How does an antibody grip a site where acidic side chains surround an exposed tryptophan and two prolines? It must cover the nonpolar surfaces while accommodating charged and polar groups that would otherwise face water. That is the problem posed by this DUF503 domain-containing protein from Planctomycetota.

Target sequence: MLKVGILQLHIEIPWAESLKDKRSVIKSIKDKTRRRFNVSISEFDNLDVPNGASLAIVMAGTDAKYILGALDKFRETMREWPEANLIDHQVEIL

Starting antibody Fv: VH: QVQLVQSGAEVKKPGASVKVSCKASGYTFTYYMMNWMRQAPGQGLEWMGWISPYNGKTKYADKFQGRVTFTLDTSISTAYMELSRLRSDDTAVYYCARALEPGQTFPAYWGQGTLVTVSS VL: DVVMTQSPLSLPVTLGQPASISCRSSQSLLLEKYYNYLHWYLQKPGQSPQLLIYKASYRASGVPDRFSGSGSGTDFTLKISRVEAEDVGVYYCMQSVKDPHTFGQGTKLEIK

All structures and binding changes here are computed predictions, unconfirmed by measurement. Numbering is sequential along each chain rather than by an antibody scheme. Each mutant is made from and compared with the reference, meaning the best design so far.

## Mutant 1

Q: What does heavy-chain Y31N do in CDR-H1?

A: Predicted binding is improved, and this mutant becomes the reference. Tyrosine rests against target E80 and P82, whereas asparagine only grazes them. Heavy-chain Y54 also loses its hydrogen bond to target K32. These losses do not explain the gain.

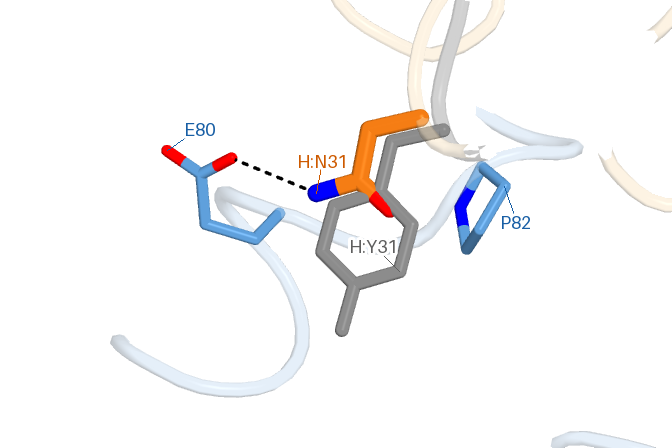
Heavy-chain Y31N beside target E80 and P82, with the old side chain gray, the new one orange and target residues blue. These views use one predicted model apiece and draw its polar contacts as dashes; only those that persist from model to model count as bonds in the text.

## Mutant 2

Q: How does heavy-chain S52L + light-chain E32T fare?

A: It scores far above the reference, and both substitutions are kept. In CDR-H2, leucine reaches target P82, where serine has no stable contact. In CDR-L1, threonine gives up target V49, retains N51 and hydrogen-bonds to E12. Added nonpolar contact and removal of an acid near E12 may both help, but their shares are unresolved.

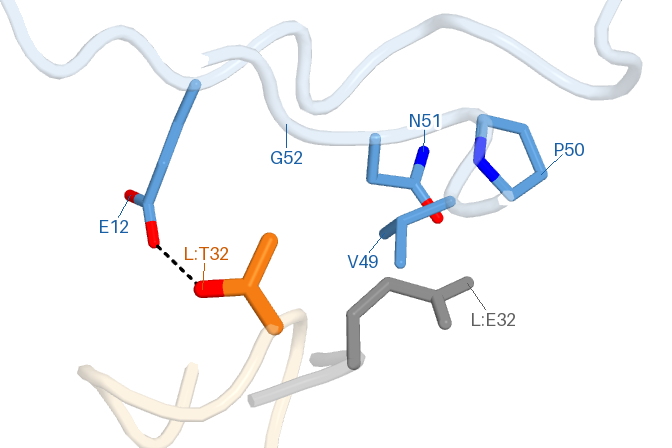
Light-chain E32T with target E12, V49 and N51.

## Mutant 3

Q: What follows from heavy-chain Y54L in CDR-H2?

A: Predicted binding is greatly reduced. Leucine still meets target P82 and E83, but heavy-chain L52 loses P82, heavy-chain N55 loses its hydrogen bond to E83, and light-chain Y35 leaves target E12. The aromatic ring may help position its neighbors.

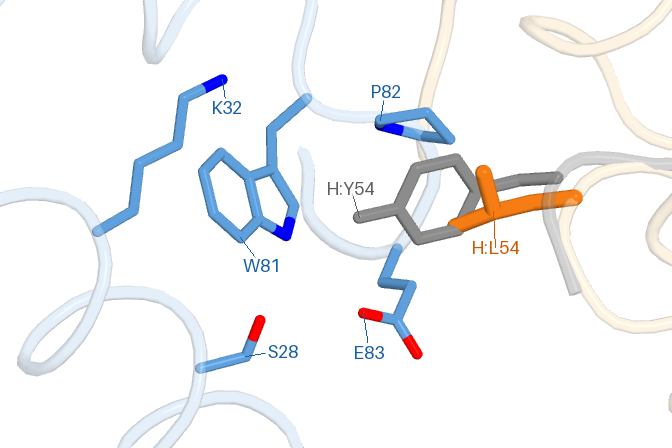
Heavy-chain Y54L with target W81, P82 and E83.

## Mutant 4

Q: Light-chain L31V shortens a CDR-L1 side chain. With what result?

A: It scores below the reference. Leucine spans target P14 and N51, while valine reaches only N51. Uncovering the proline probably costs more than is gained from a salt bridge between light-chain K55 and target E12.

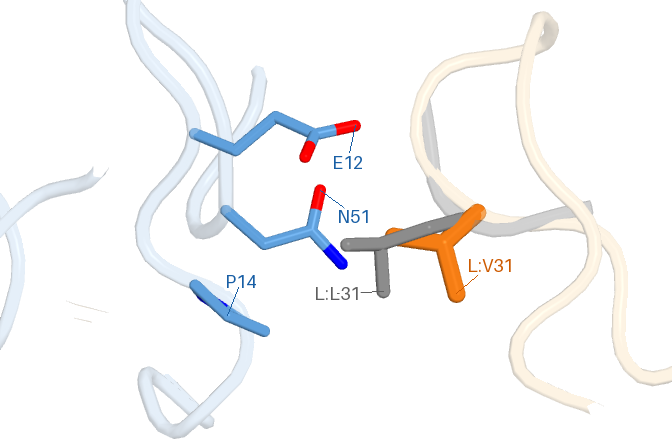
Light-chain L31V with target E12, P14 and N51.

## Mutant 5

Q: How does light-chain D99A in CDR-L3 compare?

A: The calculation favors it, and it is carried forward. Aspartate places a negative charge near target E17, whereas neutral alanine hardly meets that residue. Relief of repulsion is the likely benefit.

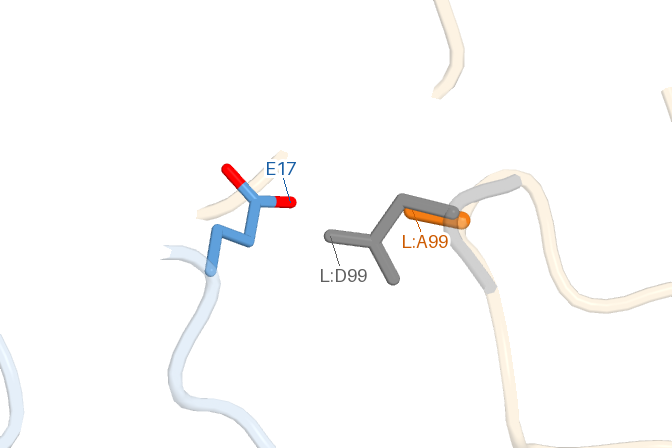
Light-chain D99A with target E17.

## Mutant 6

Q: What is the effect of heavy-chain N31T + heavy-chain M33F + light-chain T32S?

A: Predicted binding is improved, so all three enter the reference. Heavy-chain T31 has less contact with target P82 than the asparagine now has. Phenylalanine replaces methionine against target W15, and serine preserves the hydrogen bond to target E12. An aromatic partner may suit the tryptophan, but no substitution is isolated, and some packing is lost elsewhere.

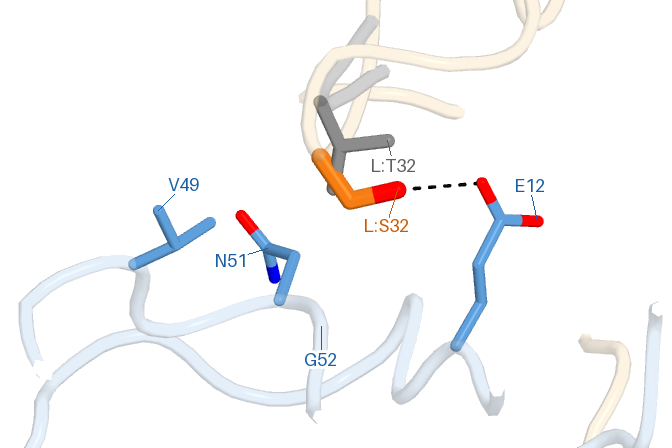
Light-chain T32S with target E12 and N51.

## Mutant 7

Q: Where does heavy-chain L100A + Q104E, in CDR-H3, rank?

A: It ranks below the reference. Neither residue at position 100 steadily touches the target, and glutamate keeps glutamine's hydrogen bond to target N85. Heavy-chain N55 loses its bond to target E83. Weaker loop support or extra charge near an acidic surface could be responsible.

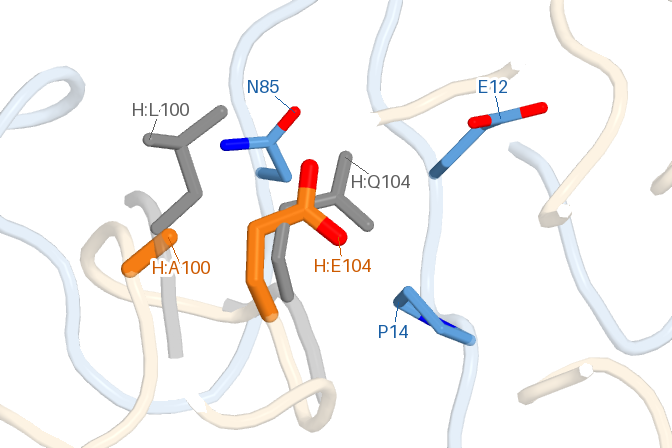
Heavy-chain L100A + Q104E with target E12, P14 and N85.

## Mutant 8

Q: What does light-chain L31Y + Y35H do in CDR-L1?

A: The pair is disfavored by the calculation. Tyrosine keeps leucine's contacts and adds a hydrogen bond to the target I13 backbone. Histidine stays against target I87 and bonds to E12. The contacts do not account for the decline, although burying polar groups can cost more than their bonds repay.

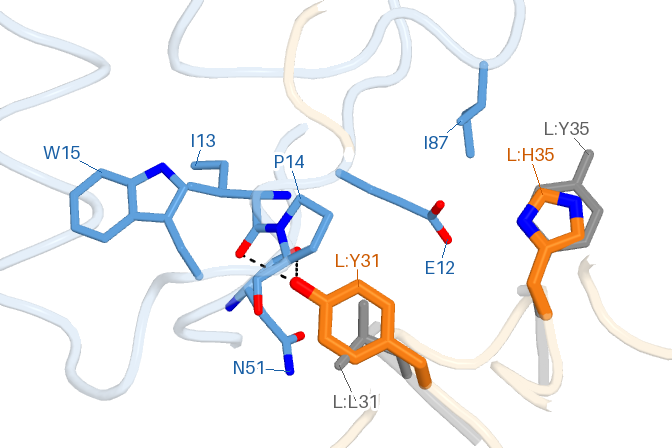
Light-chain L31Y + Y35H with target E12, I13, P14, N51 and I87.

## Mutant 9

Q: How does CDR-H3 respond to heavy-chain Q104D + T105P?

A: Predicted binding is essentially unchanged, and the reference stays. Aspartate touches target P14 and N85 without glutamine's hydrogen bond, and proline largely gives up threonine's contact with target W15. Gains elsewhere, including a bond from light-chain K55 to target N85, may compensate.

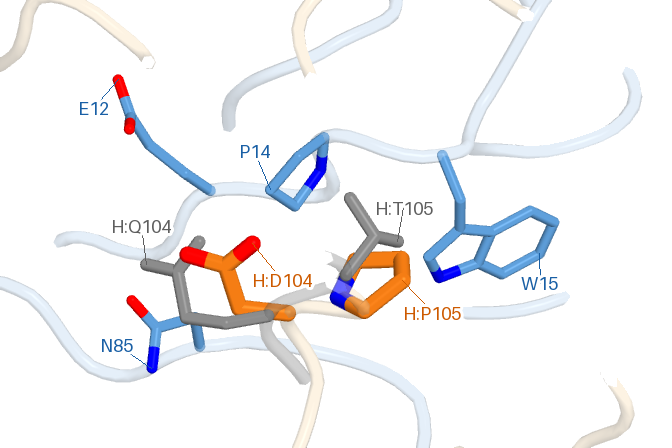
Heavy-chain Q104D + T105P with target P14, W15 and N85.

## Mutant 10

Q: What happens with heavy-chain L52T?

A: Predicted binding is reduced. Threonine loses leucine's contact with target P82, and a new bond from light-chain Y34 to target H10 does not offset the change. Serine also fails to engage P82, suggesting that this position needs nonpolar reach.

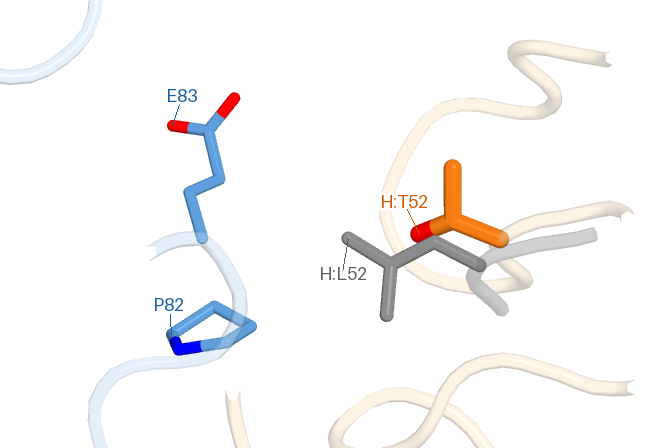
Heavy-chain L52T with target P82 and E83.

## Mutant 11

Q: How does heavy-chain Y54R + P102G compare?

A: It scores below the reference. Arginine keeps target P82 but loses E83, despite its opposite charge. In CDR-H3, glycine retains the backbone bond to target N85 but lacks proline's packing against E80. Either loss, or a floppier loop, could outweigh the contacts gained nearby.

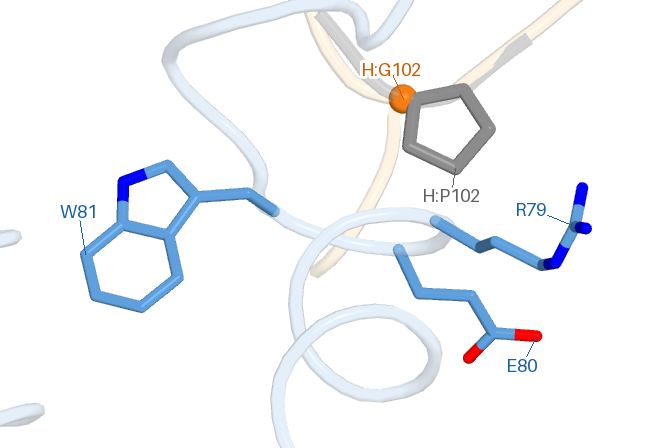
Heavy-chain P102G with target R79, E80 and W81.

## Mutant 12

Q: Heavy-chain E101Q neutralizes a CDR-H3 acid. What follows?

A: The mutant scores about level with the reference and is not kept. Both side chains hydrogen-bond to target N85, so that interaction apparently needs no charge.

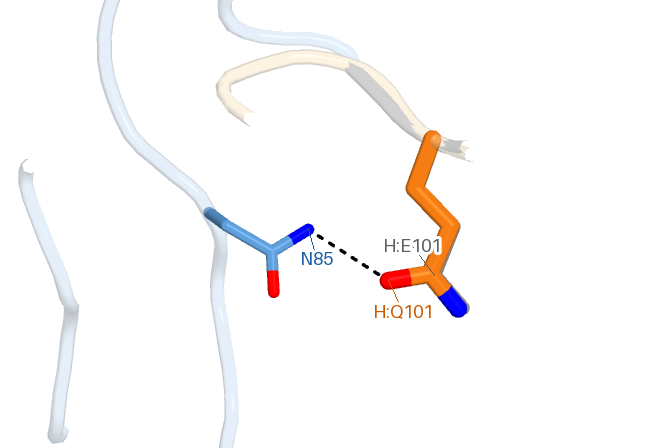
Heavy-chain E101Q with target N85.

## Mutant 13

Q: What is the effect of light-chain Y37Q in CDR-L1?

A: The calculation has no clear preference, so tyrosine stays. Glutamine preserves the hydrogen bond to target E12 but not the ring's packing against E12 and P14. Light-chain S32 also loses its contacts, perhaps balanced by a salt bridge from light-chain K55 to target E12.

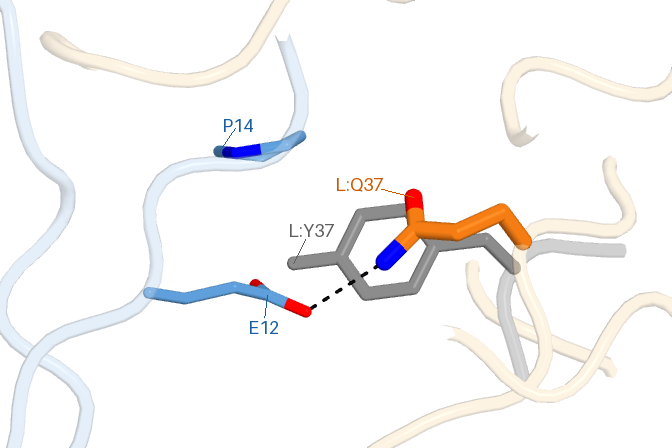
Light-chain Y37Q with target E12 and P14.

## Mutant 14

Q: How does heavy-chain G103N in CDR-H3 fare?

A: It scores far below the reference. Glycine bonds backbone to backbone with target P82. Asparagine instead bonds to the backbone of target W81, E83 and A84, while heavy-chain L52, Y54 and E101 each lose a contact. A side chain here probably disrupts the close fit that glycine allows.

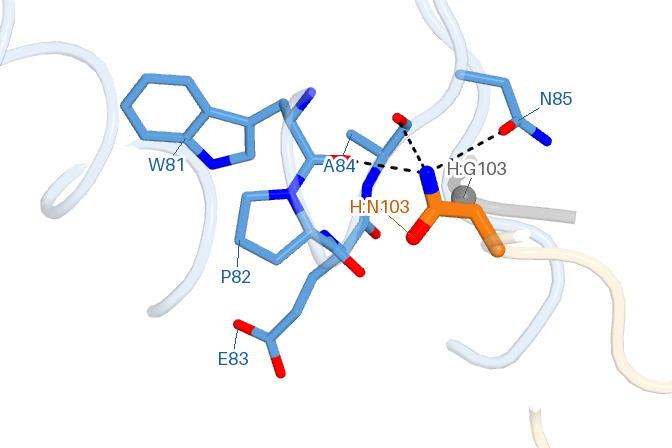
Heavy-chain G103N with target W81 through N85.

## Mutant 15

Q: What results from heavy-chain T31N + L52F + A99G?

A: The combination is strongly disfavored. Asparagine touches target P82, phenylalanine covers P82 and E83, and heavy-chain position 99 remains without a stable target contact. However, heavy-chain E101 loses its bond to target N85, and heavy-chain P102 leaves target E80. The larger ring or the flexible glycine may shift CDR-H3, but neither is tested alone.

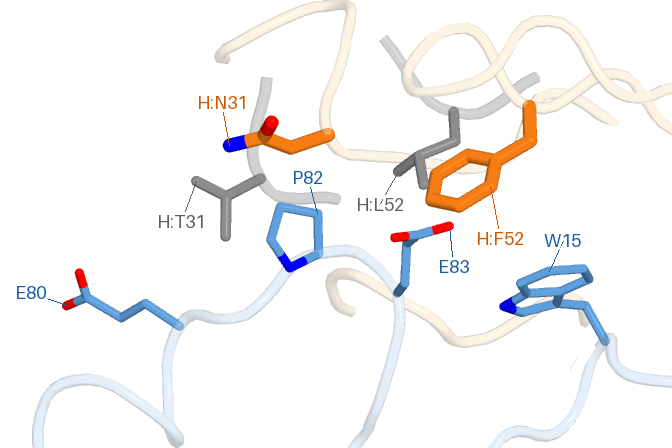
Heavy-chain T31N + L52F with target W15, E80, P82 and E83.

## Mutant 16

Q: Where does heavy-chain G103K + light-chain L31V + light-chain Y37N rank?

A: It falls far below the reference. The original residues engage target P82, P14, N51 and E12, but the mutant cannot be placed reliably, so its contacts are unknown. Mutants 4 and 14 make the valine and the loss of glycine plausible causes.

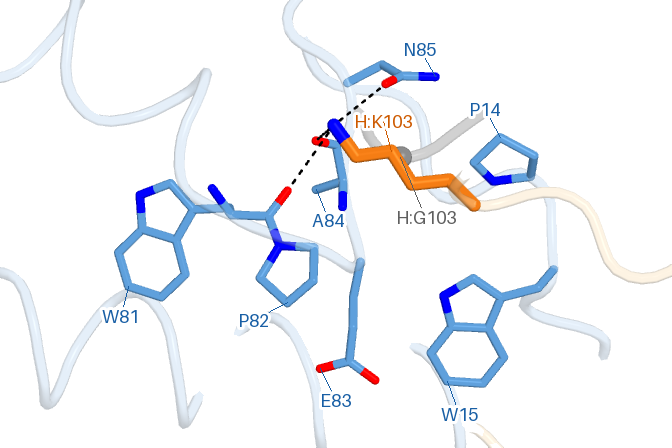
Heavy-chain G103K with target P14, W15 and W81 through N85.

## Mutant 17

Q: What does heavy-chain P102Q + light-chain S32H do?

A: Predicted binding is reduced. Glutamine gives up target E80, keeps the backbone bond to N85 and adds bonds to the backbone of M78, W81 and A84. Histidine retains serine's bond to target E12. The richer contacts leave the result unexplained, though losing proline's rigidity would also fit mutant 11.

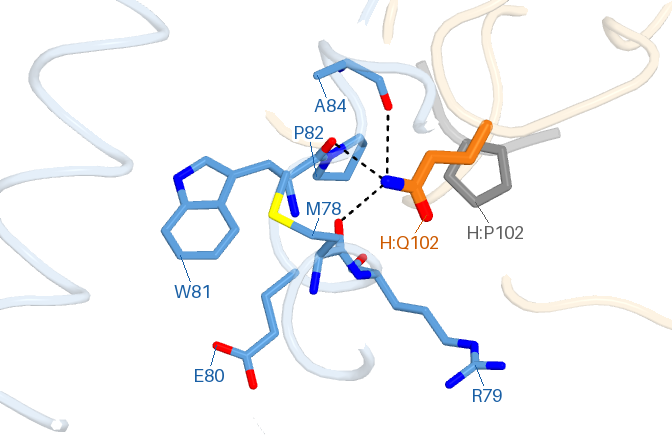
Heavy-chain P102Q with target M78 through P82 and A84.

## What the predictions favor

The best design overall is mutant 6: VH: QVQLVQSGAEVKKPGASVKVSCKASGYTFTTYFMNWMRQAPGQGLEWMGWILPYNGKTKYADKFQGRVTFTLDTSISTAYMELSRLRSDDTAVYYCARALEPGQTFPAYWGQGTLVTVSS VL: DVVMTQSPLSLPVTLGQPASISCRSSQSLLLSKYYNYLHWYLQKPGQSPQLLIYKASYRASGVPDRFSGSGSGTDFTLKISRVEAEDVGVYYCMQSVKAPHTFGQGTKLEIK

It carries heavy-chain Y31T + M33F + S52L and light-chain E32S + D99A. It scores far above the start, and its interface is confidently modelled.

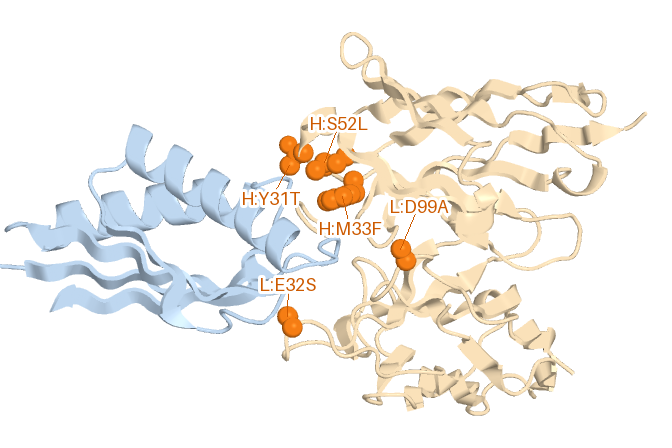
The final complex, with the target pale blue, the binder pale orange and side chains that differ from the start as orange spheres.

Along target E80 to N85, the predictions favor a close fit: leucine at heavy-chain 52, tyrosine at 54, proline at 102 and glycine at 103. Heavy-chain N55, E101 and Q104 supply hydrogen bonds, with glutamine also tolerated at 101. Target W15 is covered by heavy-chain F33, W50, K57 and T105.

On the light chain, they favor leucine at 31 to reach target P14, a small hydroxyl side chain at 32 beside target E12, and neutral alanine at 99 near target E17, which pairs with heavy-chain K59. Light-chain Y34 and Y35 cover target I87, and either tyrosine or glutamine at light-chain 37 can bond to target E12.

The predictions argue against acids at light-chain 32 and 99, shortening the leucines that cover the target's prolines, and adding a side chain at heavy-chain 103. Extra hydrogen bonds alone are no guide to better predicted binding.